# Side-chain swaps in a nanobody against TusB

The target is protein TusB from Endozoicomonadaceae bacterium Pac_P3-11-1.

Target sequence: MNTLHIVNKPGSPLALCQRAILPDDGILFIEDGVYCIKENLDDMKNLTQEQSIYCLKTDCQARGIVTIHPHISVIDYDIFVTLSCQYDQVISWF

Starting nanobody, numbered sequentially like the target: DVQLQESGGGLVQAGGSLRLSCAASGSILDMINIGWWRQAPGKEREFVARIDYEGTITLADSVKGRFTISIDSAENTLALQMNRLKPEDTAVYYCFASLSRPYWGQGTQVTVSS

Here is the predicted structure of the unmutated complex.
């Protein structure tokens, strides 16, 4: 069983997600959550290089985030929908 | 489940070339990202190159102009052409693919002698 975790802002939502996330889970940053990207790997001590990390392209573009760590997959909304169907469950941390 | 198997590693003199291949058991065209990472002794695994689902290629600054990444969809393989190799390129090279989870190959050793 694997879970897609969706985080829409830094702070509490990210902290709660970090306590729940498991190695084969994925994490998707949306909205203001994309700001976590600049600090996510050092600040998210539970994440490993083996977890799938995503961010929405439109949310990154809207916020001027252009330098993105190579481990992070920048995806569009169609891929987001596909992922939500492929994971066993989806948990939102808003 | 996707299985990834690298080949093509070996010993080469500085300035030489190698071509790495990665065979995948699932369709490479279905992946969100597919690419290469490497790990030198005593160092963290570092990004080398990737192709995303839109066909966009990203290369690490340290390999731009020297390495080329490509997909052979008919053979369902990923390739990394490495030219003008330097001793600093010495590492175990891992094939990487991302779908609903990450998939890693076993790695292939590349050793560049001076």

All structures and binding effects here are computed rather than measured, so experiments might disagree.

## 1. N33D

The binder's Asn33, in CDR1, hydrogen-bonds to Ser73 on a target strand. Swapping it for aspartate improves predicted binding, making this design the incumbent, the best so far and the base for further swaps. Asp33 keeps the same bond. A carboxylate may accept it more strongly than an amide does.

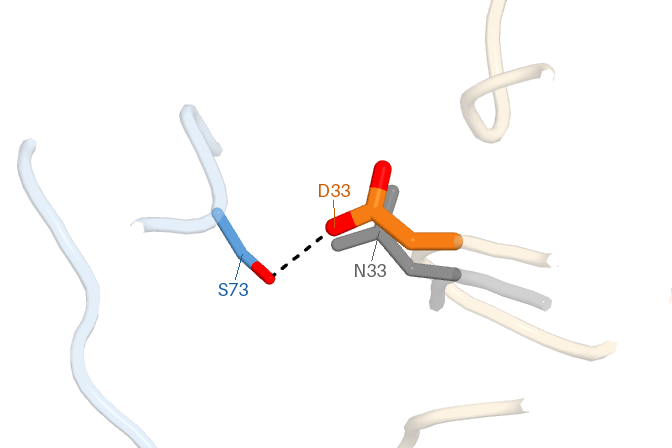
N33D beside target Ser73, with the old side chain gray, the new one orange and target residues blue. The close-ups each come from a single predicted structure, whose polar contacts are dashed; the description keeps to bonds found in a majority of the models.

## 2. D33N+L99W

Asp33, the partner of target Ser73, reverts alongside a swap at CDR3's Leu99, which lies against target Gln86 and bonds through its backbone to target Tyr54. Predicted binding is essentially unchanged, and the incumbent stays. Both hydrogen bonds survive, while Trp99 leans on the target's helical Ile79 and Thr82. The swaps may offset each other.

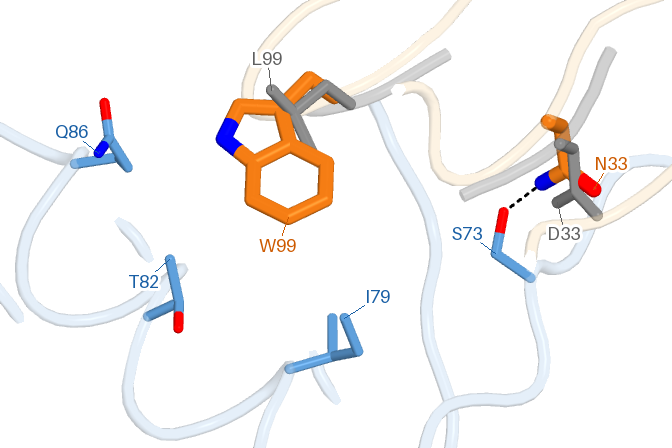
D33N+L99W with target Ser73, Ile79, Thr82 and Gln86.

## 3. R50K

In CDR2, Arg50 hydrogen-bonds to the backbone of Pro70 and Ile72 in a target loop. With lysine, predicted affinity is higher, and the swap is kept. Lys50 preserves those bonds and rests against Pro70, while the binder's Pro102 gains contact with target Glu50. The compact ammonium group may fit the loop's carbonyls better than arginine's broad tip.

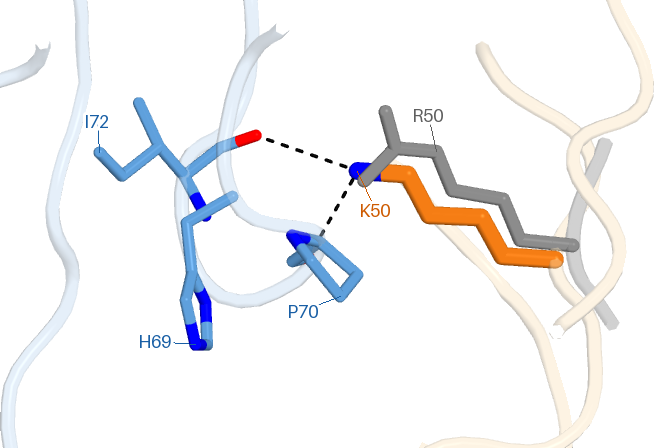
R50K with target His69, Pro70 and Ile72.

## 4. Y53I

CDR2's Tyr53 covers target Ile75, Asp76 and Ile79 and hydrogen-bonds to the Asp76 backbone. Isoleucine reduces predicted binding and is dropped. Ile53 reaches only Ile79, probably because it lacks both the ring's span and its hydroxyl.

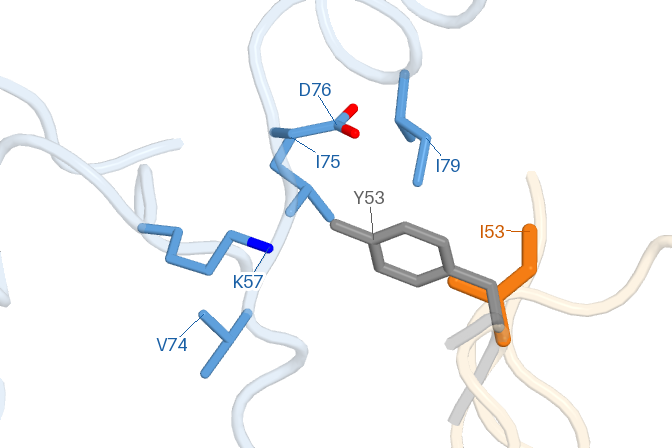
Y53I with target Lys57, Val74, Ile75, Asp76 and Ile79.

## 5. K50D+Y53L

This design replaces both Lys50, which bonds to the target's Pro70 and Ile72 backbone, and Tyr53, which spans target Ile75, Asp76 and Ile79. Predicted affinity is far lower, so the incumbent stands. No reliable bound arrangement emerges, leaving the new contacts unknown. Aspartate cannot donate bonds to carbonyls and leucine has no hydroxyl, so either swap could contribute.

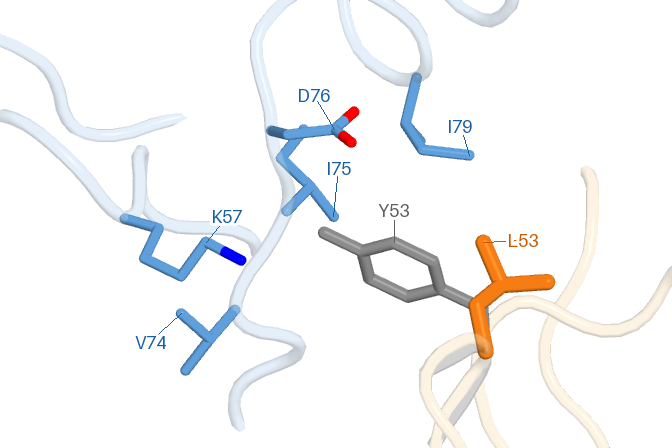
Y53L laid onto the earlier design's pose, with target Lys57, Val74, Ile75, Asp76 and Ile79.

## 6. P102K

Pro102 in CDR3 sits against the target's loop residue Glu50. Lysine improves predicted binding and joins the incumbent. Lys102 hydrogen-bonds to the backbone of target Gln49 and Gln51 and to His71, and the binder's Leu99 regains contact with target Gln86. A long, flexible donor likely exploits polar groups that proline cannot bond to.

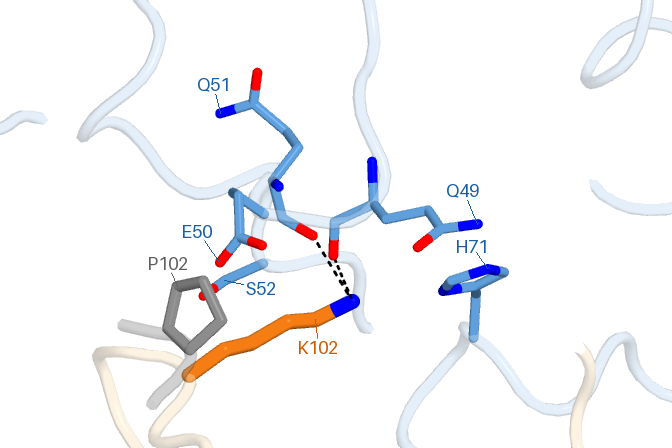
P102K with target Gln49, Glu50, Gln51, Ser52 and His71.

## 7. K50W

Tryptophan replaces Lys50, the donor to the target's Pro70 and Ile72 backbone. Predicted binding is sharply reduced, and lysine stays. Trp50 lies against Pro70 but makes neither bond, suggesting that nonpolar contact is a poor substitute for a charged donor here.

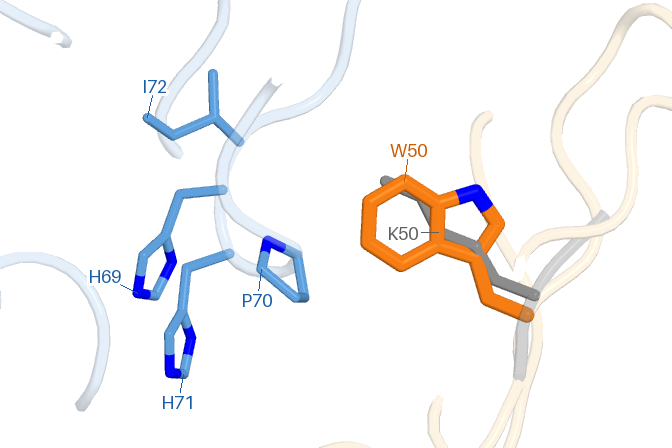
K50W with target His69, Pro70, His71 and Ile72.

## 8. D33A

Asp33, bonded to target Ser73, is trimmed to alanine. The design has lower predicted affinity and is set aside. Ala33 makes no lasting contact with the target, so the missing hydrogen bond is a likely cause.

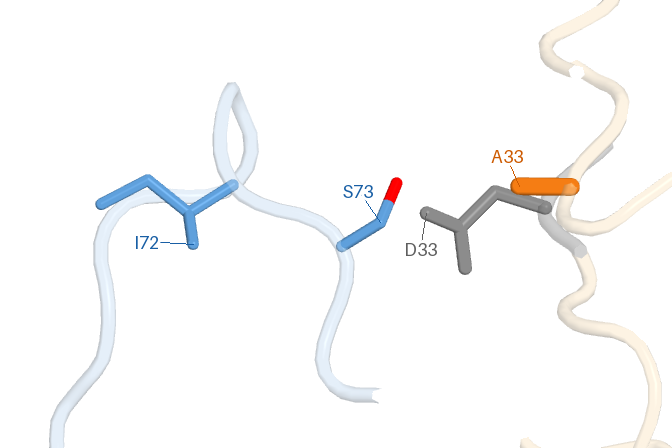
D33A with target Ile72 and Ser73.

## 9. Y53I

This swap returns, now with Lys102 present and Tyr53 still engaging target Ile75, Asp76 and Ile79. Predicted binding is again reduced, and tyrosine remains. Ile53 once more touches only Ile79, so the gain in CDR3 apparently does not make these CDR2 contacts dispensable.

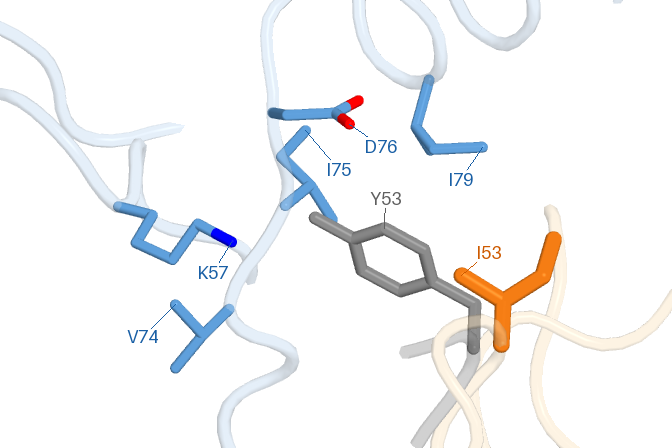
Y53I in the Lys102 design, with target Lys57, Val74, Ile75, Asp76 and Ile79.

## 10. L99G

Glycine removes the side chain of Leu99, which touches target Gln86 while its backbone bonds to target Tyr54. Predicted binding is about the same, so the incumbent holds. Gly99 loses Gln86 but retains the backbone bond, which may be this position's main contribution.

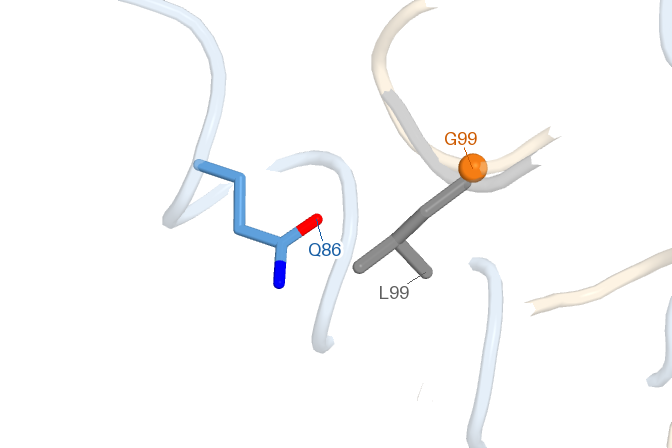
L99G beside target Gln86.

## 11. S98A+L99Y

In CDR3, Ser98 only grazes target Ser73, and Leu99 contacts target Gln86 and Tyr54. Swapping both gives higher predicted affinity, and the pair is carried forward. Ala98 and Tyr99 repeat their predecessors' contacts. Nearby, the binder's Ser100 gains a backbone bond to target Ser52, and Lys102 bonds to the target's His71 backbone. CDR3 may be seated better, though this design cannot separate the swaps.

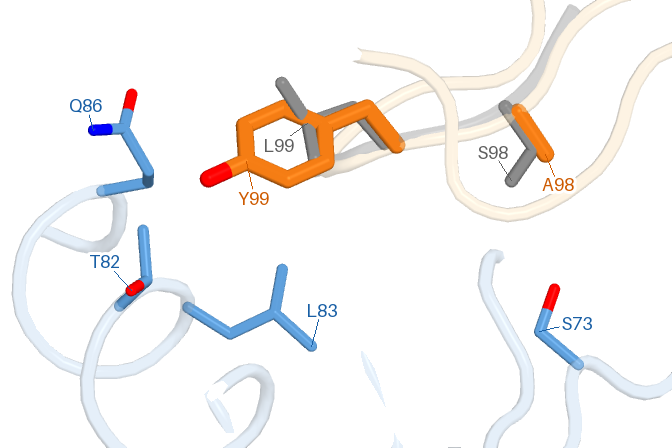
S98A+L99Y with target Ser73, Thr82, Leu83 and Gln86.

## 12. D30G

Asp30 in CDR1 has no persistent target contact. Glycine leaves predicted binding unchanged and is not adopted. Gly30 likewise stays clear of the target. Lys102 loses its bond to the target's His71 backbone, which suggests that this bond matters little alone.

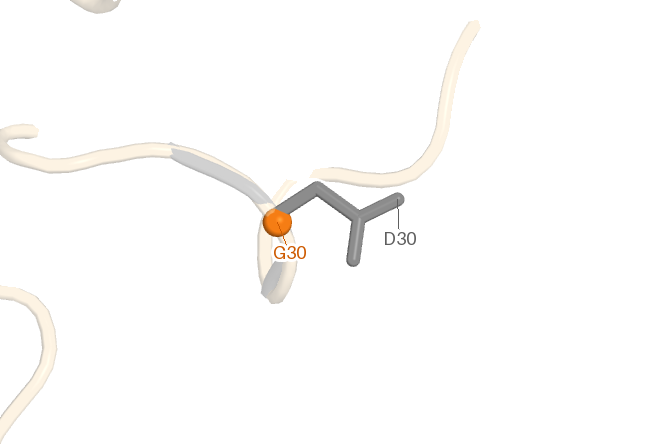
D30G, with no target residue close enough to draw.

## 13. E54F

CDR2's Glu54 forms a salt bridge with target Lys57 but also sits near the like-charged Asp76. With phenylalanine, predicted affinity holds level, and the incumbent is retained. Phe54 spreads over target Lys57, Val74, Ile75, Asp76 and Ile79, and the binder's Ile32 and Asp33 press against target Ser73. However, Tyr53 loses its hold on Ile75 and Asp76. New packing and relieved repulsion may merely balance that loss and the missing salt bridge.

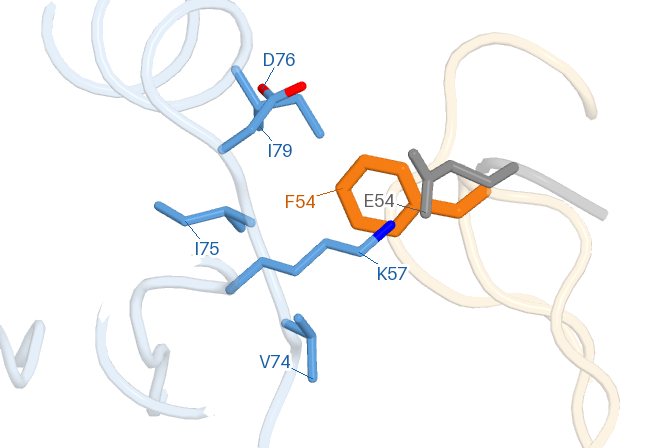
E54F with target Lys57, Val74, Ile75, Asp76 and Ile79.

## 14. Y99G+S100A

Tyr99 touches target Gln86 and bonds to Tyr54, while Ser100 lies against target Gln86 and Tyr87 and makes backbone bonds to Ser52 and Tyr87. Shrinking both leaves predicted binding unchanged, and neither swap is kept. The Ser52 bond, position 99's packing and Lys102's bond to the His71 backbone disappear, while Asp33 gains packing against Ser73. The backbone bonds to Tyr54 and Tyr87 persist and, with Ala100's packing, may suffice.

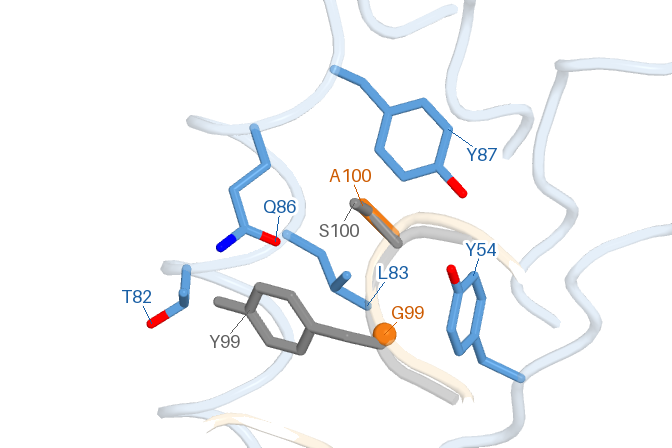
Y99G+S100A with target Tyr54, Thr82, Leu83, Gln86 and Tyr87.

## 15. I28L

Ile28 in CDR1 does not consistently reach the target. Leucine makes no real difference to predicted binding, so isoleucine stays. Leu28 is also out of contact, which probably explains the tolerance.

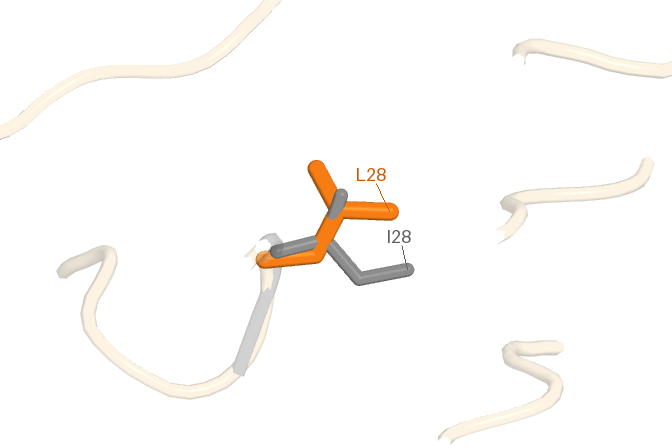
I28L, with no target residue near enough to show.

## 16. D33N

Asp33, still bonded to target Ser73, reverts to asparagine, this time alone. Predicted affinity is much lower, and the incumbent keeps aspartate. Asn33 preserves the bond, and the binder's Tyr99 and Ser100 gain contacts with target Thr82 and Gln86, respectively. Framework Trp37 loses target Pro70, and Lys102 loses the His71 backbone bond. These shifts hardly explain so large a drop. Together with design 1, the result suggests that the charge matters, although the level outcome of design 2 cautions that context may count too.

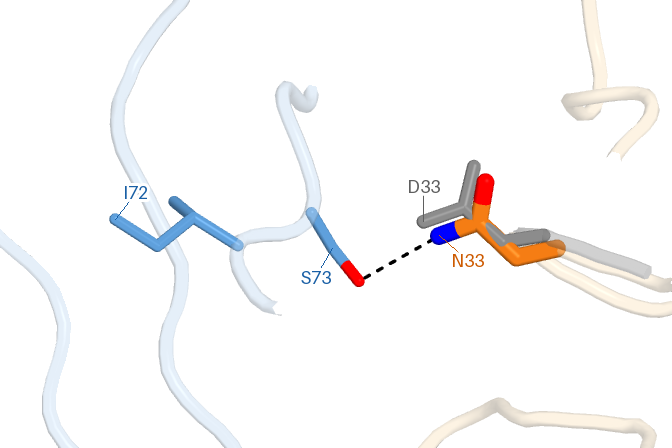
D33N with target Ile72 and Ser73.

## 17. Y99G

Tyr99, against target Gln86 and backbone-bonded to target Tyr54, becomes glycine on its own. Predicted binding is unchanged, as is the incumbent. Gly99 keeps only the backbone bond. The ring thus seems dispensable, hinting that Ala98 contributed to the gain in design 11, though S98A is never tested alone.

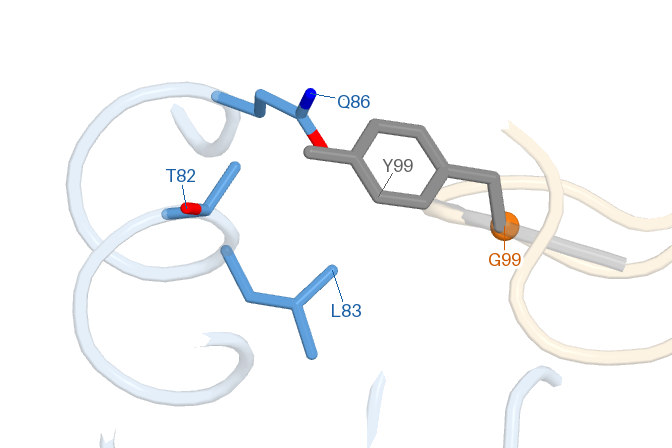
Y99G with target Thr82, Leu83 and Gln86.

## 18. D33Y

Tyrosine replaces Asp33, the hydrogen-bond partner of target Ser73. Predicted binding is greatly reduced, and the swap is discarded. Tyr33 rests against Ser73 without bonding to it, and Lys102 loses its bond to the target's His71 backbone. A bulky, neutral ring appears ill-suited to this polar spot.

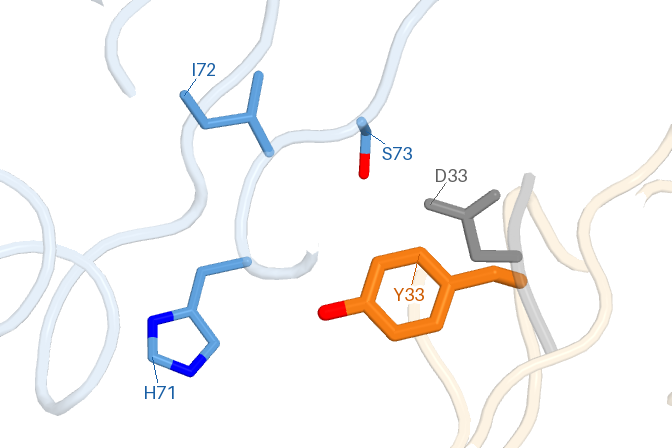
D33Y with target His71, Ile72 and Ser73.

## What this target wants from a binder

The best is design 11, carrying N33D+R50K+S98A+L99Y+P102K. Its predicted affinity is far higher than the starting nanobody's, with moderate confidence in the modelled interface.

Final sequence: DVQLQESGGGLVQAGGSLRLSCAASGSILDMIDIGWWRQAPGKEREFVAKIDYEGTITLADSVKGRFTISIDSAENTLALQMNRLKPEDTAVYYCFAAYSRKYWGQGTQVTVSS

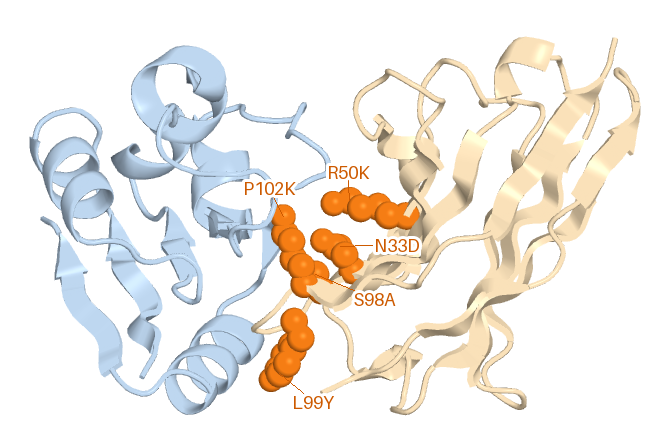
The final complex, with the target pale blue, the binder pale orange and side chains that differ from the start as orange spheres.

The predictions favor well-placed polar groups. Binder position 33 does best with a small, negatively charged acceptor for target Ser73. Positions 50 and 102 favor lysine, reaching the backbone of target Pro70 and Ile72 and of Gln49 and Gln51, respectively. Position 53 favors tyrosine, whose ring covers target Ile75 and Ile79 while it bonds to Asp76.

Positions 99 and 100 appear to work largely through backbone bonds to target Tyr54 and Tyr87 and accept small side chains. Ala98 is worth retaining, although its evidence is indirect. Position 54 takes either glutamate or phenylalanine, and the swaps tried at 28 and 30 are neutral. The binder's Ile32 packs against target Tyr54, Ile75, Ile79 and Leu83, while framework Trp37 and Phe47 meet Pro70 and Trp104 bonds to Glu50, but these positions are untested.

The predictions argue against neutral replacements for Asp33, tryptophan at 50, isoleucine at 53 and the K50D+Y53L combination. Across these designs, trading a side-chain hydrogen bond or salt bridge for packing never improves predicted binding.